User: The target is a cyclin from a flowering plant, and the starting design is a 63-residue minibinder.

Target: MSLAISPRKLRSDLYSYSYQEDSKTPLVISVLSSLIERTLARNERISRSYGGFGKTRVFDCREIPDLTIQSYLERIFRYTKAGPSVYVVAYVYIDRFCQNNQGFRISLTNVHRLLITTIMIASKYVEDM

Starting binder: SKEKKKKRKENLFKAYIALIYLYEDVENEDDDDDDDDNGLIPVSSPAAREAKRQIHQYVDEAL

The two are predicted to dock like this:
Amino acid sequence: MSLAISPRKLRSDLYSYSYQEDSKTPLVISVLSSLIERTLARNERISRSYGGFGKTRVFDCREIPDLTIQSYLERIFRYTKAGPSVYVVAYVYIDRFCQNNQGFRISLTNVHRLLITTIMIASKYVEDM
Amino acid sequence: SKEKKKKRKENLFKAYIALIYLYEDVENEDDDDDDDDNGLIPVSSPAAREAKRQIHQYVDEAL
Repeated sequence: MSLAISPRKLRSDLYSYSYQEDSKTPLVISVLSSLIERTLARNERISRSYGGFGKTRVFDCREIPDLTIQSYLERIFRYTKAGPSVYVVAYVYIDRFCQNNQGFRISLTNVHRLLITTIMIASKYVEDM
Repeated sequence: SKEKKKKRKENLFKAYIALIYLYEDVENEDDDDDDDDNGLIPVSSPAAREAKRQIHQYVDEAL
């Protein structure tokens, strides 16, 4: 089944905004992880075609975490308890950063630090401090 | 201040809905034919492009 969003599922996920279920990932995390994974795959194909871009080293990790993107976001969720709005804002910050920095493309070497950094910044602004 | 927080929540909810629409649109696409788009999600359809624009707008208005 495709991951198409029905109105009933959307309302159910918004209702569970503050809750955690052991066997269920919040919808926004599933959505964001899927979008990031698609971008990672696309950027990998592009990198192979060009033999590597003029990369910046912003957000580069020395060691790539041994986690899927979804598992990494779930880990952030468990520690921060951030609601869906935080992840939406983080998406915007990441998208805008990439558009404003053409020498930067999301990759396994930089995505984890990019994610936690943008989520923590977004959390500060969404929590209205 | 209470009205400001309510408006912010409303705009962030709209941004969330637009993100879901963007997600649905890209999940229905199997092509990766636009290499000029360096955004988080390459967008190839007018609907996806508009959803992306709306997400940014709603977040900016909220914050």

What does the site look like?

Expert: It is mostly helical. The target's Val31, Leu35, Val88, Tyr91 and Val92 offer hydrophobic surface, alongside charged Arg38, Arg42, Arg45, Asp95 and Arg96. The binder meets it with two helices and an acidic connecting loop. All structures and binding effects here are judgments from a prediction model, not measurements. Each design is compared with the reference, the best so far.

User: The binder's last residue, Leu63, rests on target Val89 and Tyr125. What does p.Leu63Gln do?

Expert: Predicted affinity is about unchanged, so the starting design remains the reference. Gln63 exchanges that packing for a hydrogen bond to target Tyr93, apparently an even trade.

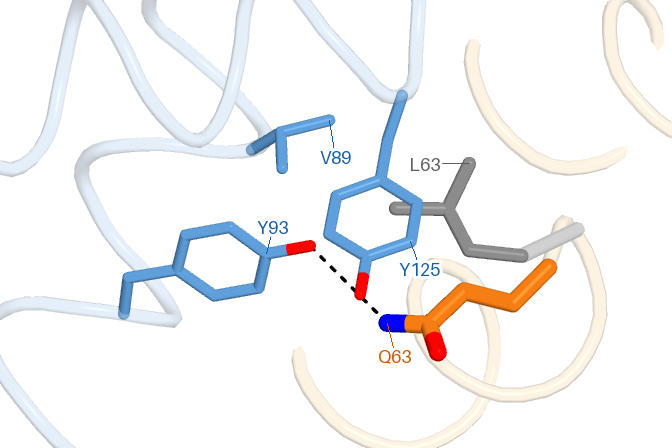
The p.Leu63Gln site with target Val89, Tyr93 and Tyr125; in close-ups, the old side chain is gray, the new one orange and target residues blue. The close-ups each come from a single predicted structure, whose polar contacts are dashed; some don't hold up in repeat predictions, and the text doesn't count them.

User: And p.Asp35Thr? Binder Asp35, in the loop, only grazes target Arg42.

Expert: Predicted affinity rises, and this becomes the reference. Thr35 also just brushes Arg42, but the backbone of binder Asp33 gains a hydrogen bond to that arginine. The benefit may come indirectly, through the loop's shape.

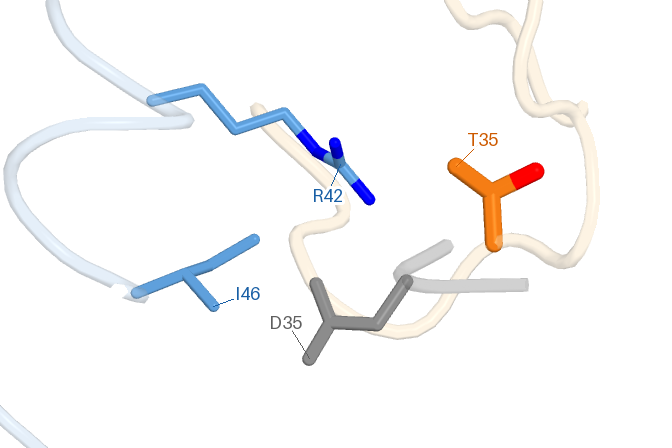
The p.Asp35Thr site with target Arg42 and Ile46.

User: What about p.Phe13Gln + p.Ile41Val? In the binder's first helix, Phe13 lies against target Pro7, Leu10, Arg11 and Leu14; in its loop, Ile41 touches target Leu35 and Tyr91.

Expert: The pair ranks better and joins Thr35 in the reference. Gln13 keeps only Leu14 and Val41 only Leu35, while binder Asp37 gains a hydrogen bond to target Gln99. The reduced packing doesn't explain the gain, and neither mutation can be credited alone.

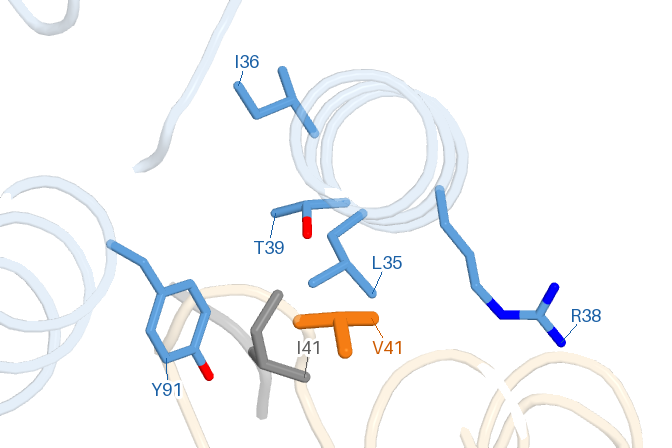
The p.Ile41Val site with target Leu35, Ile36, Arg38, Thr39 and Tyr91.

User: In the binder's second helix, Ile55 sits against target Tyr91. How does p.Ile55Val fare?

Expert: It ranks about level, and the reference stands. Valine still reaches Tyr91 and adds target Val92, so a smaller hydrophobic side chain seems sufficient.

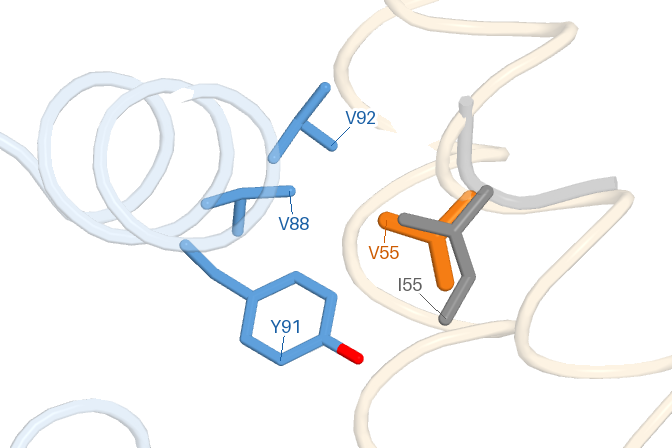
The p.Ile55Val site with target Val88, Tyr91 and Val92.

User: Take p.Arg8Glu + p.Leu19Lys, both in the first helix. Arg8 hydrogen-bonds to the backbone of target Val126, and Leu19 nestles among target Val31, Val88 and Tyr91.

Expert: This design is far less likely to bind, by the model, and is dropped. It has no reliable placement, so new contacts cannot be read. Burying lysine in a hydrophobic patch is a plausible cause, though the charge reversal at position 8 may contribute.

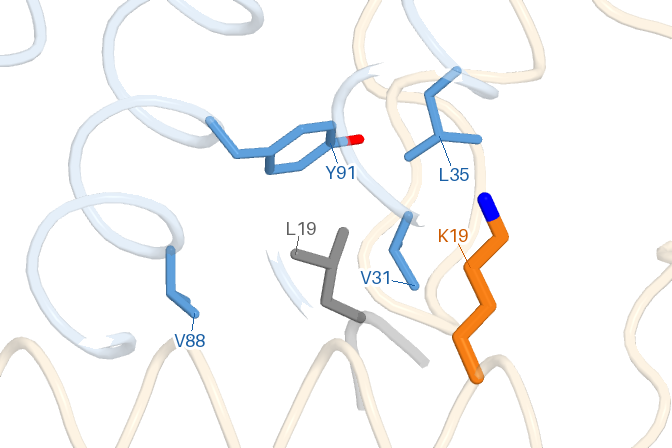
The p.Leu19Lys variant laid onto the earlier design's pose, with target Val31, Leu35, Val88 and Tyr91.

User: What of p.Glu24Met + p.Leu40Lys? Binder Glu24 has no lasting contact. The loop's Leu40 sits among target Leu35, Ile36, Tyr91, Ile94, Asp95 and Ile106, with backbone hydrogen bonds to Tyr91 and Asp95.

Expert: Predicted affinity falls, and the reference holds. The binder shifts, Lys40 finds no stable partner, and Met24 merely skims target Ile5 and Leu10. The largely hydrophobic pocket probably rejects a charge, although the two mutations are not separated.

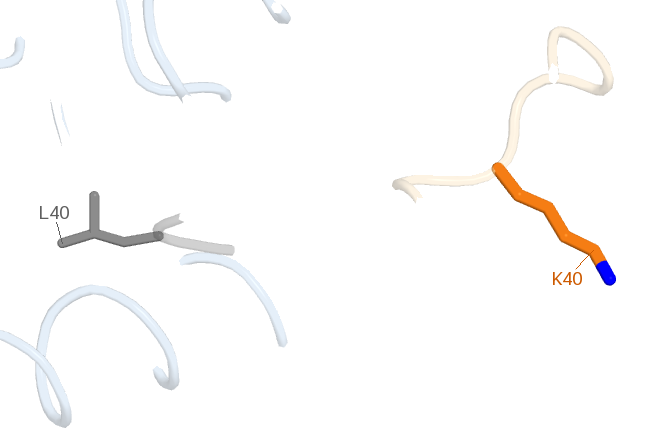
The p.Leu40Lys site, with the old binder laid onto the new pose and no target residue close enough to draw.

User: How about p.Arg8Tyr + p.Tyr23Met? Arg8 has its bond to the target's Val126 backbone, and Tyr23, in the first helix, leans on target Val31 and Ser34.

Expert: The computed effect is roughly neutral, so neither is kept. Tyr8 touches target Met129, while Met23 retains both contacts and adds target Leu35. A long nonpolar side chain can apparently stand in for the ring.

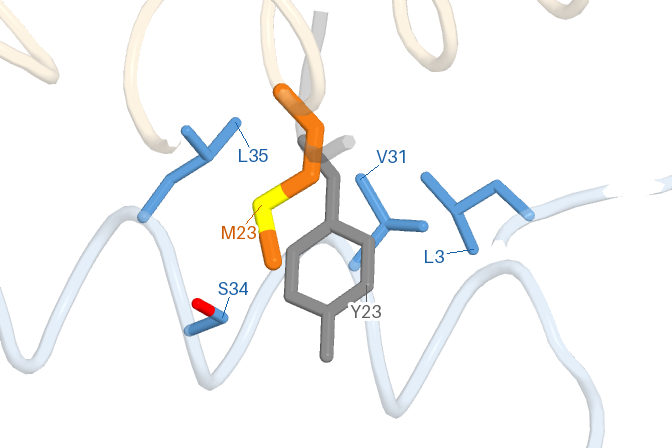
The p.Tyr23Met site with target Leu3, Val31, Ser34 and Leu35.

User: And p.Arg8Tyr + p.Gly39His? Arg8 is as before, and the loop's Gly39 lightly touches target Thr39, Asp95, Cys98 and Gln99.

Expert: Predicted affinity decreases sharply, and the pair is discarded. Tyr8 keeps the Val126 bond and touches Met129. His39 hydrogen-bonds to Asp95 and Gln99, but binder Asp31 loses its salt bridge to target Arg45, and Asp33 its bond to Arg42. Since Tyr8 is tolerated alongside Met23, suspicion falls on His39: the loop may need glycine's small size or flexibility.

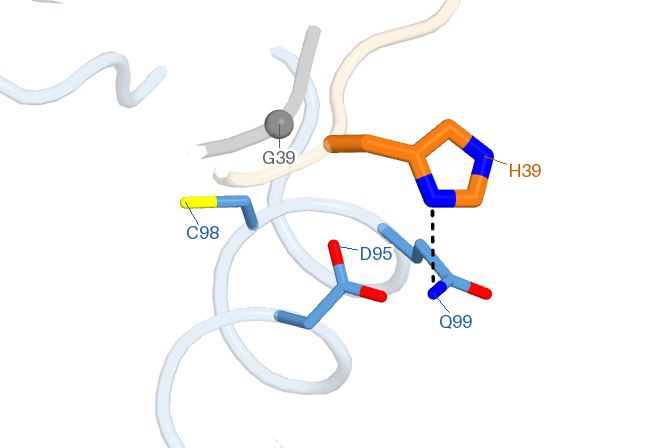
The p.Gly39His site with target Asp95, Cys98 and Gln99.

User: The binder's loop residue Pro42 rests against target Thr39 and Arg42. What happens with p.Pro42Leu?

Expert: It ranks worse, so proline stays. Leucine touches only Arg42, and the hydrogen bonds from binder Asp33 to target Arg42 and binder Asp37 to target Gln99 disappear. Proline's rigidity probably helps position the loop.

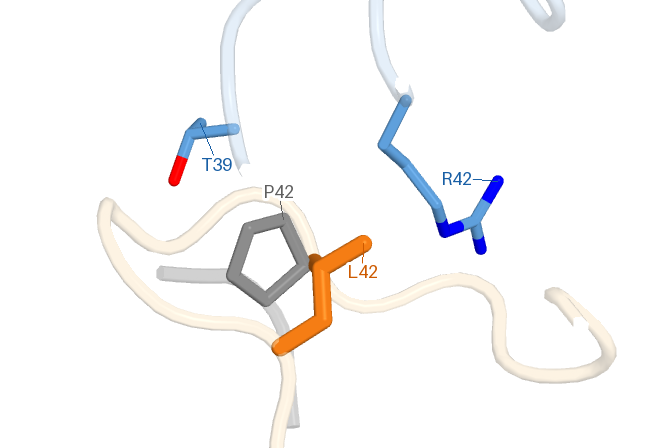
The p.Pro42Leu site with target Thr39 and Arg42.

User: What does p.Leu63Ala do, given that leucine's contacts with target Val89 and Tyr125?

Expert: Predicted affinity hardly moves, and the reference is retained. Ala63 makes a backbone hydrogen bond to Tyr125. With glutamine also tolerated, this terminal side chain seems to matter little.

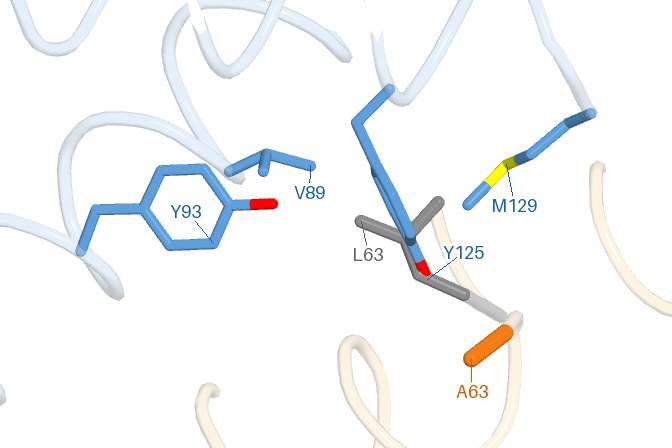
The p.Leu63Ala site with target Val89, Tyr93, Tyr125 and Met129.

User: Leu22, in the binder's first helix, touches just target Tyr91. What about p.Leu22Ser?

Expert: It is computed to be strongly unfavorable and is not adopted. Ser22 has no persistent contact, and the loop loses some of its hold on target Thr39 and Arg42. Leucine likely supplies hydrophobic cover for Tyr91 that a small polar residue cannot.

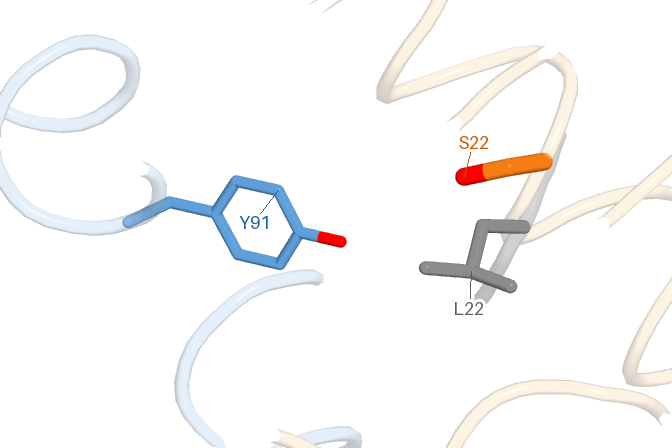
The p.Leu22Ser site with target Tyr91.

User: And p.Ile17Glu? In the same helix, Ile17 contacts target Ile5.

Expert: The ranking is much the same, leaving the reference in place. Glu17 forms a salt bridge with target Arg11 and a hydrogen bond to target Tyr15. Binder Tyr16, Ile20 and Tyr23 each lose a contact, perhaps cancelling the benefit.

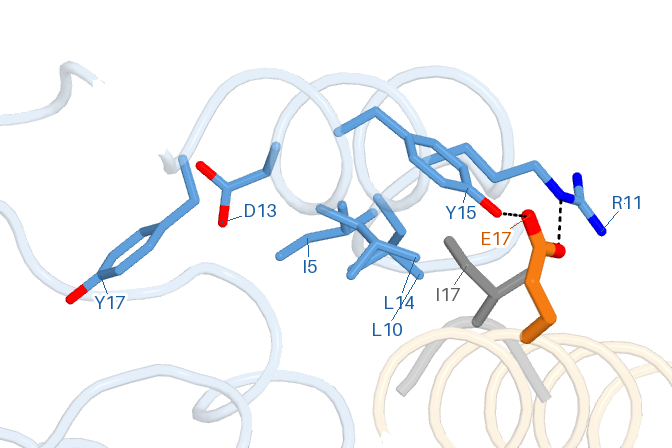
The p.Ile17Glu site with target Ile5, Arg11, Tyr15 and their neighbors.

User: Consider p.Glu27Val + p.Asp60Asn. In the first helix, Glu27 skims target Ser34 and Arg38; in the second, Asp60 forms a salt bridge with target Arg96.

Expert: By the model, it is about as likely to bind as the reference, which stays. Val27 remains marginal, and Asn60 hydrogen-bonds to Arg96, suggesting that a neutral polar partner suffices there.

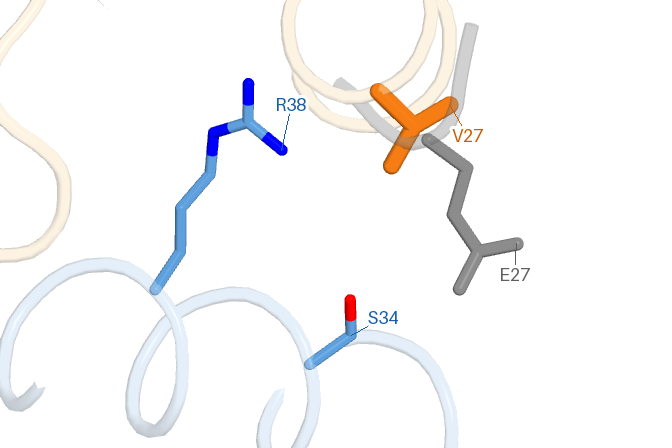
The p.Glu27Val site with target Ser34 and Arg38.

User: What about p.Leu22Pro + p.Ile55Leu? Both original residues lie against target Tyr91.

Expert: Predicted affinity falls steeply, so neither carries forward. The binder moves and Pro22 makes no consistent contact, while Leu55 touches Tyr91 and Val92. Proline is the likelier cause: like serine it gives up the Tyr91 contact, and it can also distort a helix.

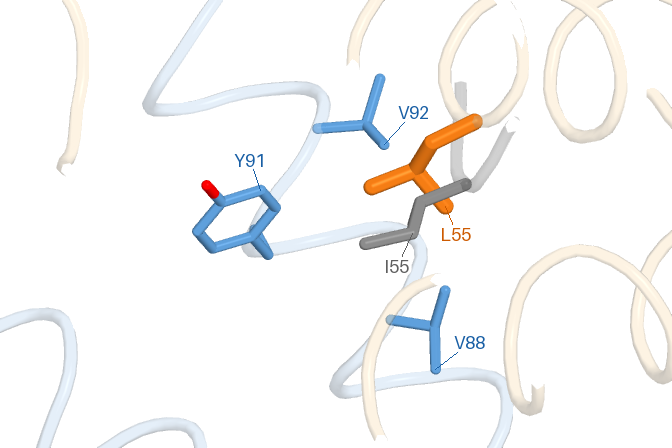
The p.Ile55Leu site with target Val88, Tyr91 and Val92.

User: How does p.Tyr23His + p.Pro42Asp do? Binder Tyr23 touches target Val31 and Ser34, and binder Pro42 touches target Thr39 and Arg42.

Expert: It ranks worse and is set aside. His23 contacts target Val31 and Leu35 and hydrogen-bonds to Ser34. Asp42 touches Arg42 without a salt bridge, and the loop's bonds rearrange. Losing proline could account for this, as with leucine, but histidine may share the cost.

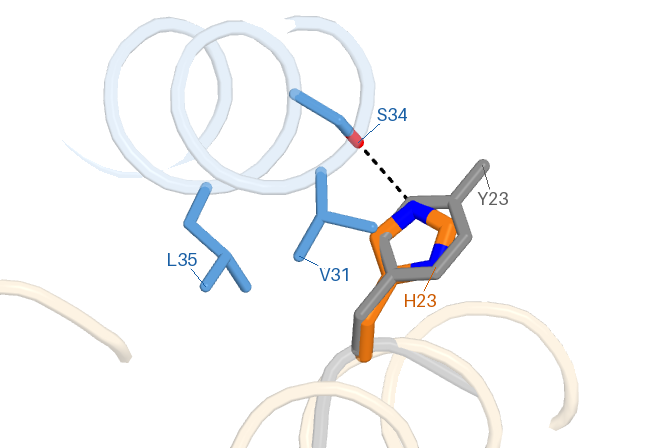
The p.Tyr23His site with target Val31, Ser34 and Leu35.

User: And p.Tyr23Val + p.Ile55Val, where Tyr23 covers target Val31 and Ser34, and Ile55 meets target Tyr91?

Expert: Predicted affinity decreases, and the reference is unchanged. Val23 touches target Val31 and Leu35 but not Ser34, while Val55 keeps Tyr91. Because Val55 alone is neutral, Val23 is the probable cause, perhaps lacking the reach of tyrosine or methionine.

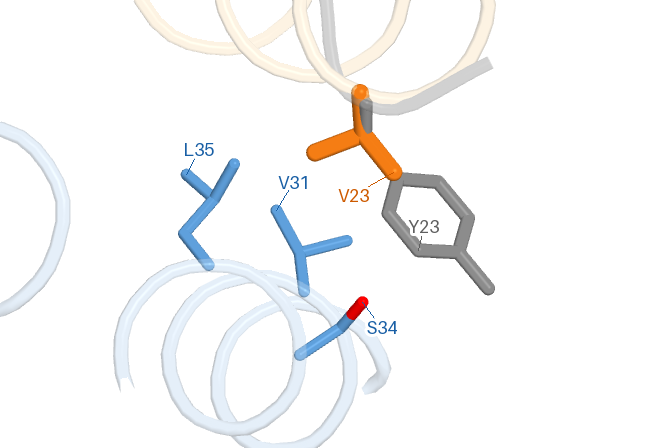
The p.Tyr23Val site with target Val31, Ser34 and Leu35.

User: Take p.Asp33Glu + p.Lys52His. The loop's Asp33 has a backbone bond to target Arg42, a salt bridge with Arg45 and a contact with Ile46. Lys52, in the second helix, forms a salt bridge with target Asp95.

Expert: The pair ranks far worse and is not kept. Glu33 has no stable contacts, binder Asp31 also loses target Arg45, and His52 offers Asp95 a hydrogen bond in place of the bridge. Losing charge pairs in two places probably hurts, but each mutation's share is unknown.

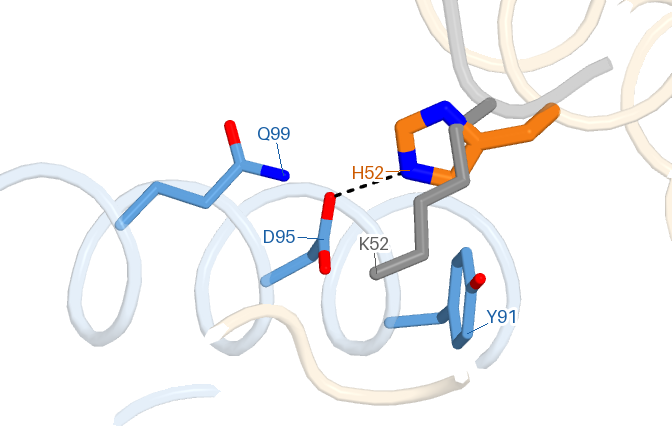
The p.Lys52His site with target Tyr91, Asp95 and Gln99.

User: What of p.Asp32His + p.His56Gln? The loop's Asp32 grazes target Arg42. His56, in the second helix, lies against target Val92, Asp95 and Arg96, hydrogen-bonding to the latter two.

Expert: Predicted affinity holds about steady, as does the reference. His32 gains a backbone bond to Arg42, while Gln56 only brushes Val92 and Arg96. Either the effects offset each other or His56 matters less than its contacts suggest.

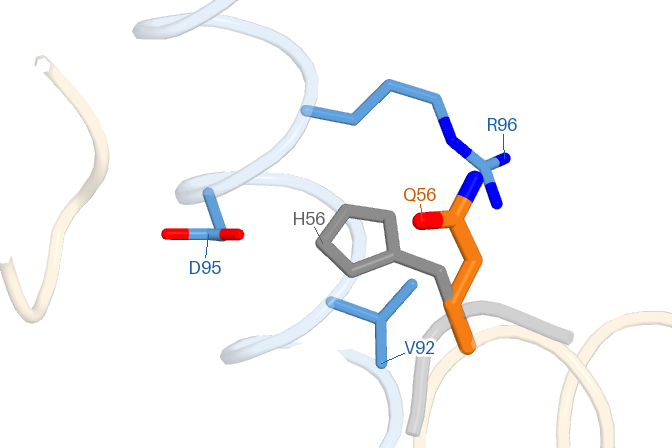
The p.His56Gln site with target Val92, Asp95 and Arg96.

User: Binder Gln13 touches target Leu14. What does p.Gln13Met do?

Expert: It is computed to be about neutral, so glutamine stays. Met13 makes no regular contact, suggesting that this one is dispensable.

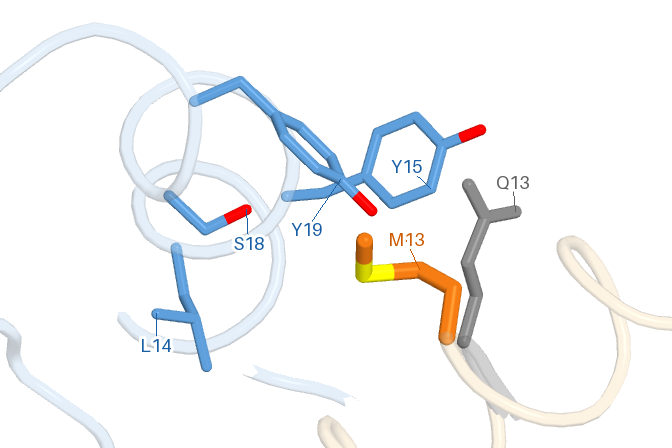
The p.Gln13Met site with target Leu14, Tyr15, Ser18 and Tyr19.

User: Which design is best overall, and what does this target want?

Expert: The best carries p.Phe13Gln + p.Asp35Thr + p.Ile41Val. It ranks far better than the start, with a confidently predicted interface.

Final binder: SKEKKKKRKENLQKAYIALIYLYEDVENEDDDDDTDDNGLVPVSSPAAREAKRQIHQYVDEAL

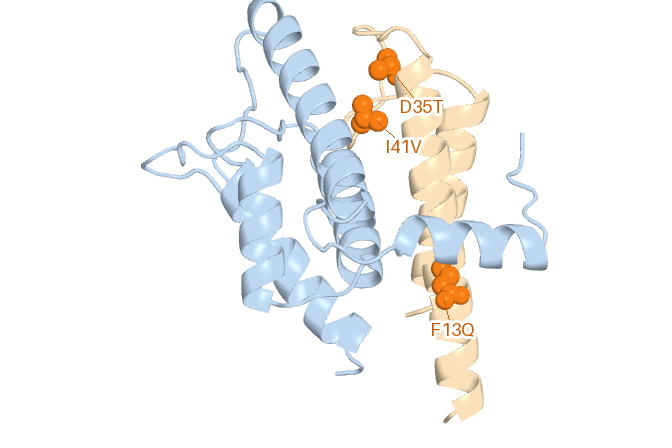
The whole final complex, with the target pale blue, the binder pale orange and side chains that differ from the start as orange spheres.

The predictions favor hydrophobic side chains against the target surface around Tyr91. Binder Leu22 has the clearest support, with Leu19 and Leu40 implicated by paired mutations. Position 23 appears to need a long side chain, tyrosine or methionine, over target Val31 and Ser34, while position 55 accepts isoleucine or valine.

In the binder's loop, they favor Thr35, Pro42 and probably Gly39, with Asp31 and Asp33 facing the target's Arg38, Arg42 and Arg45. Lys52 opposite target Asp95 also looks worth keeping. Gln13 and Val41 help as a pair, though position 13 also accepts methionine, and positions 17 and 63 tolerate the changes tried.

The predictions argue against lysine at the hydrophobic positions 19 and 40, serine or proline at 22, and bulk at 39. New hydrogen bonds alone do not ensure higher predicted affinity, especially when the loop loses its hold on the target's arginines.